# Shaping a minibinder against a DUF4031 protein

The surface covered by this binder had an arginine-rich helix on one side, a strand bearing hydrophobic side chains on the other, and a cluster of histidines between them. It belonged to a DUF4031 domain-containing protein from Pseudomonadota. The structures and binding effects described here, however plausible, were computed and not measured.

Target sequence: MSVYVDSANIPFRNTLMCHMVADSEEELHAMATSLGMERRWHQKPGTHHSHYDIPIAKKAAALRLGAIEVSRRQLALFLRQRRKALSLDAS

Starting binder, 77 residues: QSEDEELIELFRDLERTVKSEKDLYRILKNNPDVRRKVSRSMDNAPKLSPEVREASEDFFRRHSEAIIEILLPLEEQ

Predicted complex (target, then binder):
């Protein structure tokens, strides 16, 4: 049961953002709260893409709190696996 | 420059035409040049000119994680 932050550098205004995902919505929101992220940064809730956009400046804090840094490929594999898991649950 | 102008136009076109993840998949699967430009722009986002970043910002904010998932099988070909 883990939280992951990726290596993306997605521009948003004067900052760069990365993605934060987790094995469960509960773990995701708990880490977001610990990082001081407001719920409006929670994207695509209830889908296999459910994640937070977080500033890359918060990545170090996330890692200190136990998040695991993942590559672009690792994030892609995580999302693919979540899509398959949700499809099995729906069927 | 000419390269930047092409990217700006591309992202403006994508913003207008992509309505769903299915549109995104279809466009990236069927258009190798578009796929390459999107992938390279995402990889090099901090190095993009301010004009290209401004043109692409909303597109990547809305779709970057979906793009990441979609590109995995297409780039492995």

The binder made most of its contacts through its fourth helix, with help from the third helix and the loop connecting them. Each trial applied its substitutions to the running best.

## Along the target's arginine-rich helix

Trial 1 changed the binder by D43S, A45V, E69P and L71V, and the predicted outcome was a large decline in binding. Binder Asp43 had formed a salt bridge with target Arg72, while binder Glu69 had hydrogen-bonded to target His48 and His49 and paired with Arg83. The variant could not be placed reliably, so its contacts were unknown. Losing those acids and putting proline inside a helix were both plausible causes.

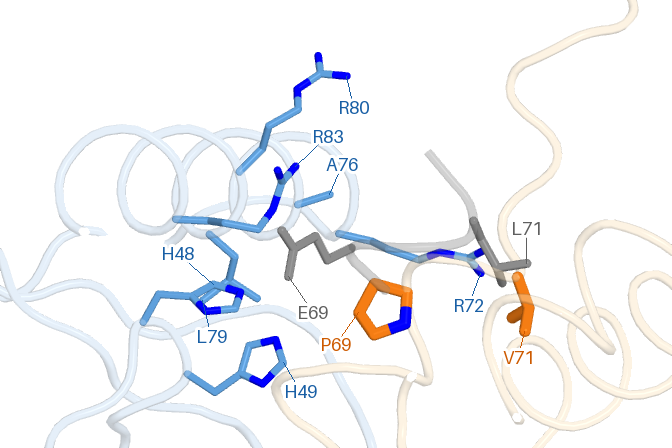
E69P and L71V overlaid on the earlier pose near target His48, His49, Arg72 and Arg83, with old side chains gray, new ones orange and target residues blue. In every panel, a dashed line is a polar contact in that particular model; the text follows the consensus of the predictions, so the two can differ.

With E21R, R62E, I68L and L72R in trial 2, affinity was expected to fall sharply. Again, no dependable bound structure emerged. Binder Ile68 and Leu72 had rested against the target helix around Ala76. An arginine at binder position 72 may have been repelled by target Arg73, though it was not tested alone.

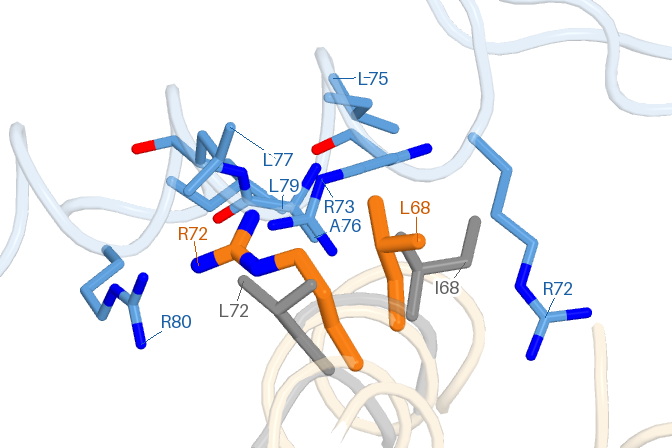
I68L and L72R overlaid on the earlier pose, beside target Arg72, Arg73, Ala76 and Leu77.

The predicted effect of P73E in trial 3 was beneficial. Binder Pro73 had made no consistent contact, whereas the glutamate formed salt bridges with target Arg80 and Arg83. Either charge pairing or relief of a helix distortion could have explained the gain, since proline cannot donate a backbone hydrogen bond. This variant became the running best.

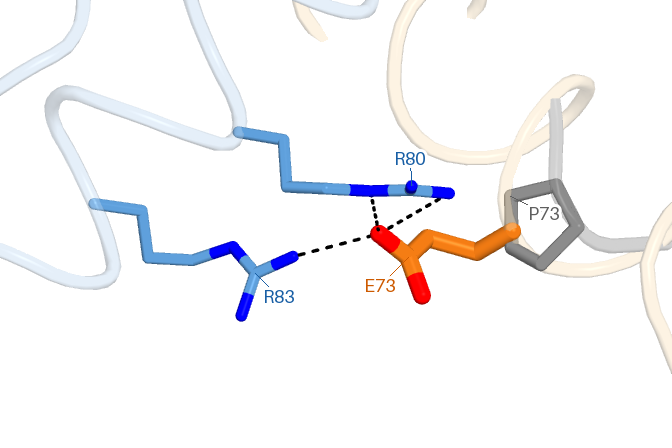
P73E with target Arg80 and Arg83.

## The histidine cluster and its flanks

Following A45G, P46E, E57S and E65I in trial 4, the binder was predicted to bind much more tightly. Binder Ile65 gave up the glutamate's salt bridge to target Lys44 but stayed against target His19, His49, His51 and Leu79, perhaps avoiding the cost of burying a charge. In the binder's loop, Gly45 traded alanine's contact with target Pro11 for a backbone-to-backbone hydrogen bond with target Asn9, which also gained bonds to binder Met42 and Asp43.

Binder Glu46 only grazed target Leu16, where proline had rested, and binder Ser57 preserved the contacts with target Phe12 and Arg13. Binder Phe60 also settled against target Ile10. No single substitution could be credited, and all four were carried forward.

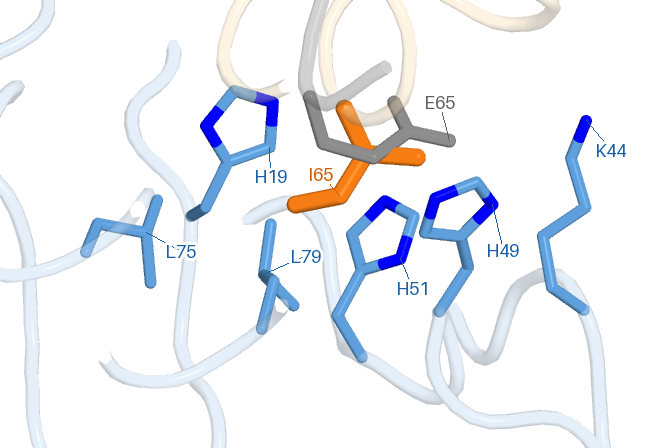
E65I among target His19, Lys44, His49, His51 and Leu79.

For S56A, I65F, I68L and L72V in trial 5, the affinity prediction was a steep decline from the running best. Binder Phe65 kept the histidine contacts and reached target Val21, but binder Leu68 lost target Leu75 and Ala76, and binder Val72 lost target Leu77 and Arg80. Binder position 56 remained peripheral. The substitutions at the interface were all hydrophobic, which suggested that shape mattered as well as greasiness.

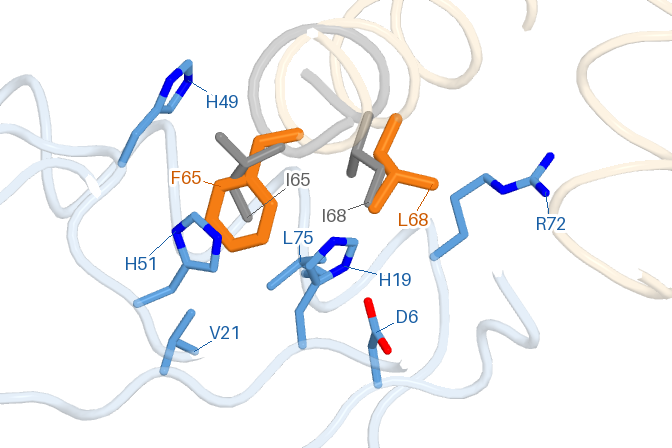
I65F and I68L with target His19, Val21, His51, Arg72 and Leu75.

In trial 6, the modelled interaction with the D43L, E46L, A66E and L72V variant suffered badly. Binder Leu43 lost the bonds to target Asn9 and Arg72, and binder Val72 again fell short of target Leu77 and Arg80. New salt bridges, including one from binder Glu66 to target Lys44, apparently could not compensate. Neither could binder Leu46 leaning on target Leu16.

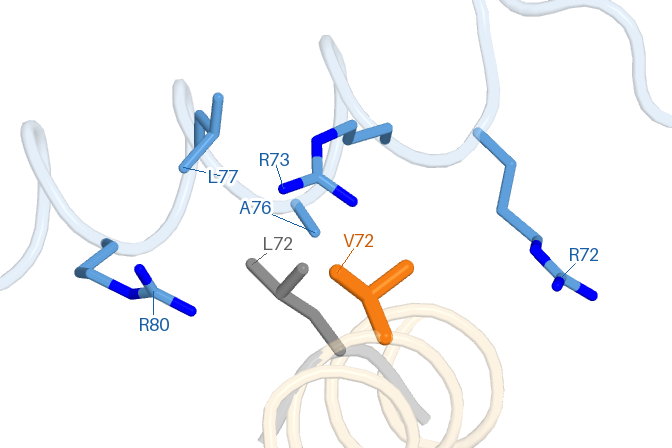
L72V beside target Arg73, Ala76, Leu77 and Arg80.

Trial 7 made one change, E69R, and the computed outcome was a decline in binding. The arginine kept a hydrogen bond to target His49 but lost His48 and Leu79, and it put a positive charge beside target Arg83, formerly a salt-bridge partner. This isolated substitution suggested that the site suited an acid better than a base.

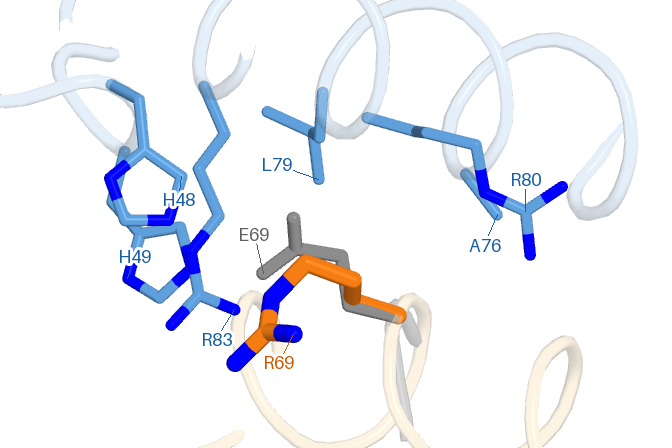
E69R with target His48, His49, Leu79 and Arg83.

Given S39D, G45N, I65Y and E69V in trial 8, affinity was expected to drop a long way. The substitutions touched binder Ser39, which had hydrogen-bonded to target Arg72, along with the loop glycine and residues facing the target histidines. No trustworthy placement was found, so new contacts could not explain the result.

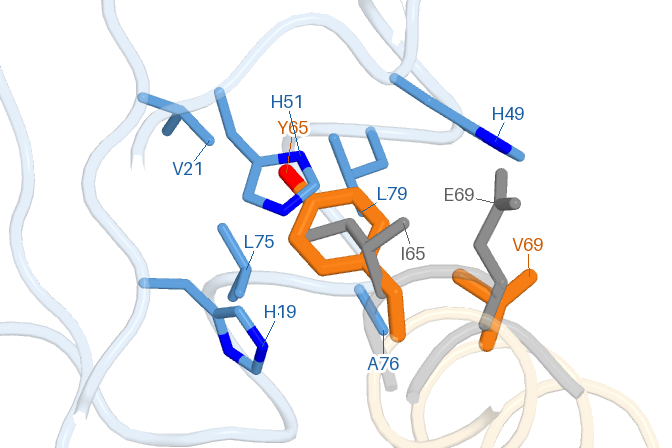
I65Y and E69V overlaid on the earlier pose, near target His19, His49, His51 and Leu79.

## The charged rim and the center

The computed effect of D43R, F60M, R62Y and E76Q in trial 9 was strongly detrimental. Binder Arg43 kept its backbone bond to target Asn9 but faced target Arg72 with a like charge. Binder Met60 lost contact with target Pro11, and binder Gln76 reduced a salt bridge with target Arg80 to a hydrogen bond. Binder Tyr62 retained the backbone bond to target Lys44. Poorer charge matching and thinner packing probably both contributed.

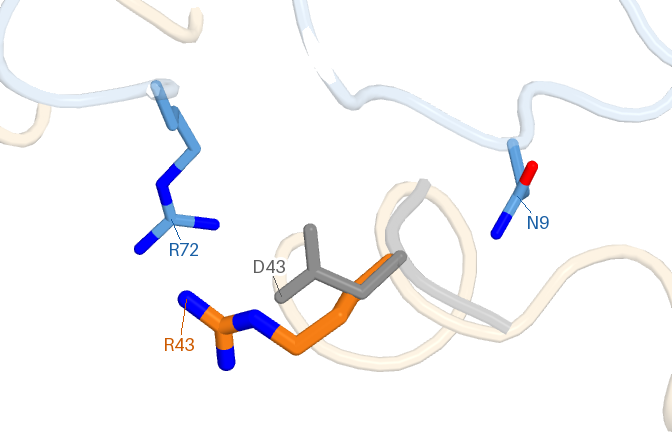
D43R with target Asn9 and Arg72.

After E73Q in trial 10, the binder was predicted to bind about as tightly as the running best. The glutamine only brushed target Arg80 and Arg83, so the salt bridges appeared dispensable. That pointed to proline removal as the likelier source of the gain in trial 3. The running best kept Glu73.

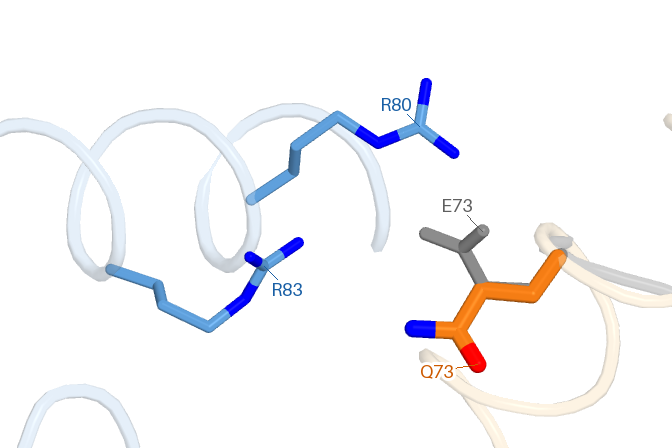
E73Q with target Arg80 and Arg83.

For I65T in trial 11, predicted affinity showed no real departure from the running best. Threonine touched the same target histidines and Leu79, and it hydrogen-bonded to target His49 while binder Glu69 lost its own bond to that residue. Threonine and isoleucine both branch at the beta carbon, so a compact, uncharged shape may have been sufficient. The binder retained Ile65.

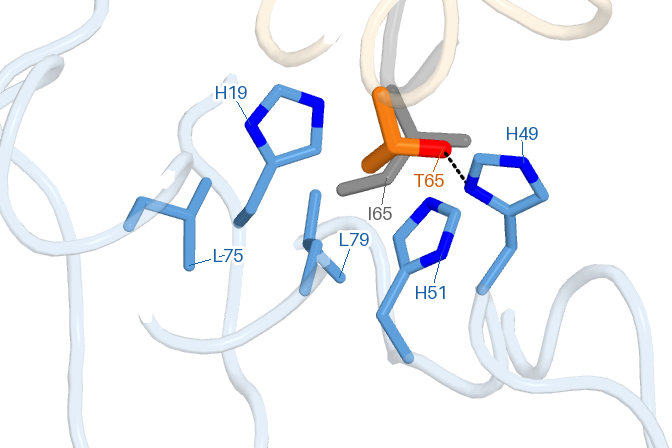
I65T among target His19, His49, His51 and Leu79.

The modelled interaction with trial 12's variant, carrying I65R, I68D, E69M and E76W, suffered. Binder Arg65 lost most of isoleucine's packing and approached the positive target Lys44. Binder Asp68 paired with target Arg72, but it sat near target Asp6 and left Leu75 and Ala76. Binder Met69 and Trp76 offered packing in place of salt bridges. The like-charge encounters were plausible contributors.

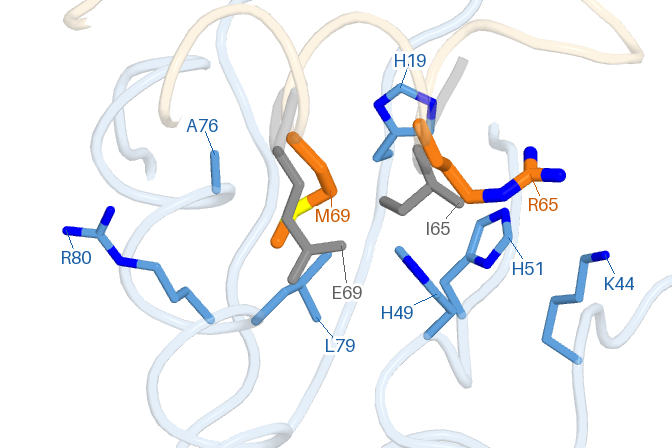
I65R and E69M with target Lys44, His49, His51, Leu79 and Arg80.

Trial 13 introduced E75R, and the predicted outcome was essentially no change in binding. In the running best, binder Glu75 only skimmed target Arg73, and the arginine found no lasting partner. The charge reversal was probably tolerated because this position was hardly engaged. It was not carried forward.

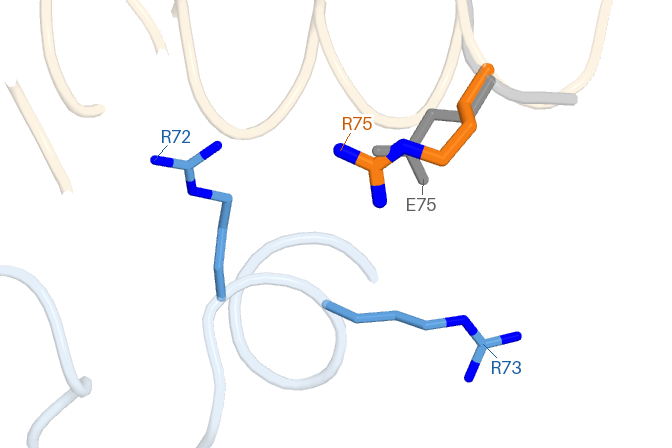
E75R near target Arg72 and Arg73.

With I65Y, I68L, L71F and L72A in trial 14, affinity was expected to decrease greatly. Binder Tyr65 kept isoleucine's partners, and binder Phe71 leaned on target Arg72. However, binder Leu68 again lost target Leu75 and Ala76, while binder Ala72 reached only target Ala76. As in trial 5, a poorer fit along the target helix seemed a likely cause.

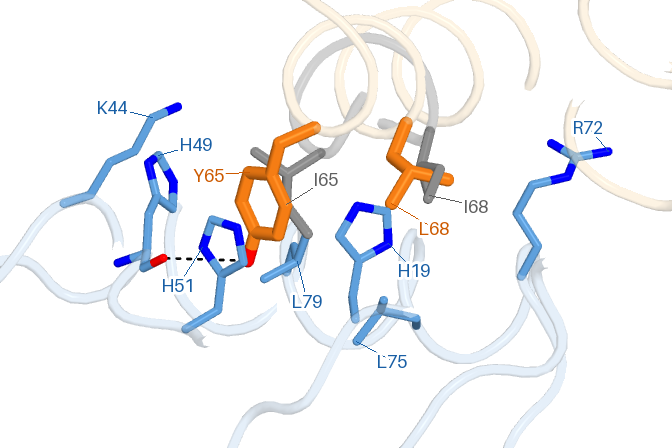
I65Y and I68L with target His19, His49, His51, Arg72 and Leu75.

## The target's strand and helix edges

In trial 15, the predicted effect of S39K, R53Y, I68E and E73H was severely detrimental. Binder Tyr53 reached well beyond arginine's contact with target Pro11, hydrogen-bonding to the target backbone from Phe12 to Thr15. But binder Lys39 replaced hydrogen bonds to target Arg72 with a like charge, and binder Glu68, though paired with that arginine, lay near target Asp6. Binder Met42 and Asp43 also let go of target Asn9. These losses apparently outweighed the added strand contacts.

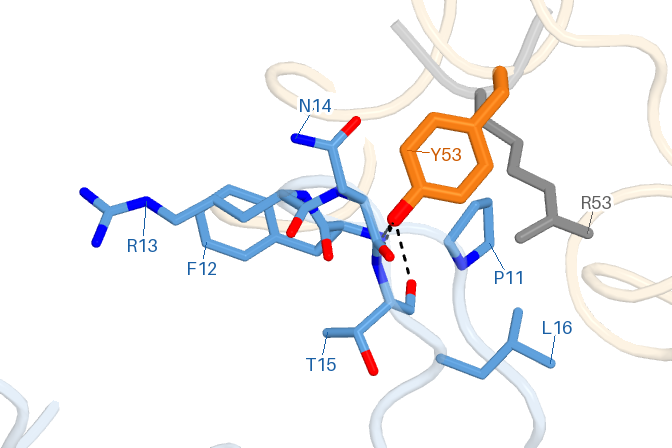
R53Y along target Pro11, Phe12, Arg13, Asn14 and Thr15.

Following E21K, E46I, L71R and L72K in trial 16, the binder was modelled as binding far less tightly. Binder Lys21 stayed marginal, and binder Ile46 met target Leu16. Binder Arg71 brought positive charge close to target Arg72, binder Lys72 lost target Arg80, and the third helix shed hydrogen bonds to target Asn9 and Arg72. Adding bases opposite an already basic helix was the likely problem.

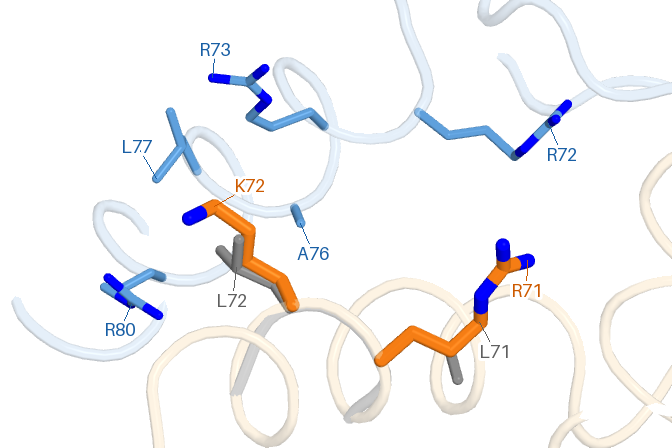
L72K and L71R facing target Arg72, Arg73, Leu77 and Arg80.

For I65E, I68A, E69M and L72E in trial 17, computed affinity fell far below that of the running best. Binder Glu65 and Glu72 formed salt bridges with target Lys44 and Arg73, respectively. Yet binder Ala68 lost target Leu75 and Ala76, binder Glu72 lost target Leu77 and Arg80, and binder Met69 lacked glutamate's polar bonds. Complementary charges seemed unable to replace what had been removed.

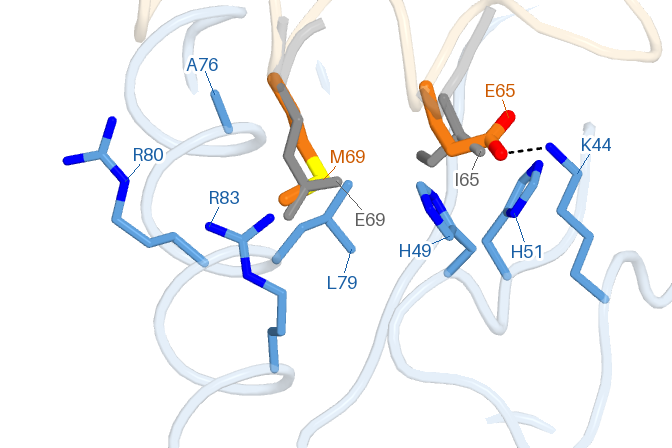
I65E and E69M with target Lys44, His49, Leu79 and Arg83.

In trial 18, the predicted interaction with the G45R variant suffered greatly. The arginine lay against target Pro11, as the original alanine had, and the backbone bond to target Asn9 disappeared. Binder Ser57 also lost its bond to target Arg13. Glycine's small size or backbone freedom probably let the loop approach the target closely, which hinted that A45G had mattered in trial 4.

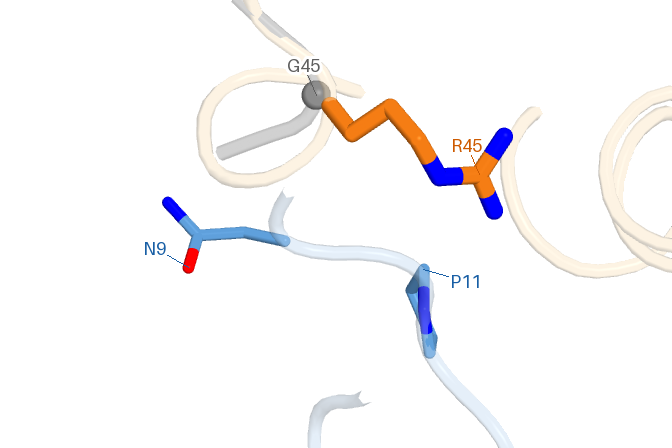
G45R near target Asn9 and Pro11, with the old binder overlaid on the new pose.

## What this surface asked of a binder

The overall best was the design from trial 4. It carried A45G, P46E, E57S, E65I and P73E, and was predicted to bind far better than the starting binder.

Final sequence: QSEDEELIELFRDLERTVKSEKDLYRILKNNPDVRRKVSRSMDNGEKLSPEVREASSDFFRRHSIAIIEILLELEEQ

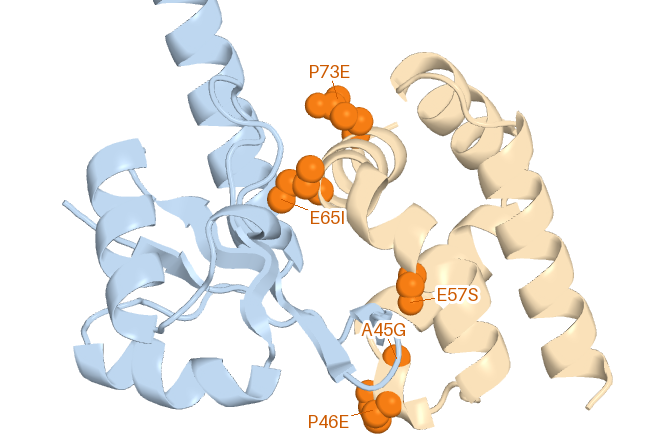
The whole final complex, with the target pale blue, the binder pale orange and side chains that differ from the start as orange spheres.

The predictions favored glycine at binder position 45, where the backbone met target Asn9, and a compact, uncharged residue at 65, with isoleucine and threonine about equal against the histidines. They also favored keeping binder Ile68 and Leu72 against the target helix, although those residues were only ever changed alongside others.

Around that center, the predictions preferred glutamate to arginine at binder position 69, next to target His48, His49 and Arg83. Grouped substitutions gave weaker support for keeping binder Ser39 and Asp43 beside target Arg72, and binder Phe60 against the target strand. Binder position 73 accepted glutamate or glutamine, and position 75 tolerated a charge reversal.

The features to avoid, by these predictions, were proline in this stretch of the fourth helix, a large side chain at binder position 45, positive charges pressed against the target's arginines, and smaller, reshaped or charged residues at binder positions 68 and 72. New contacts elsewhere did not rescue the variants that disturbed the loop's backbone bonds or the hydrophobic fit.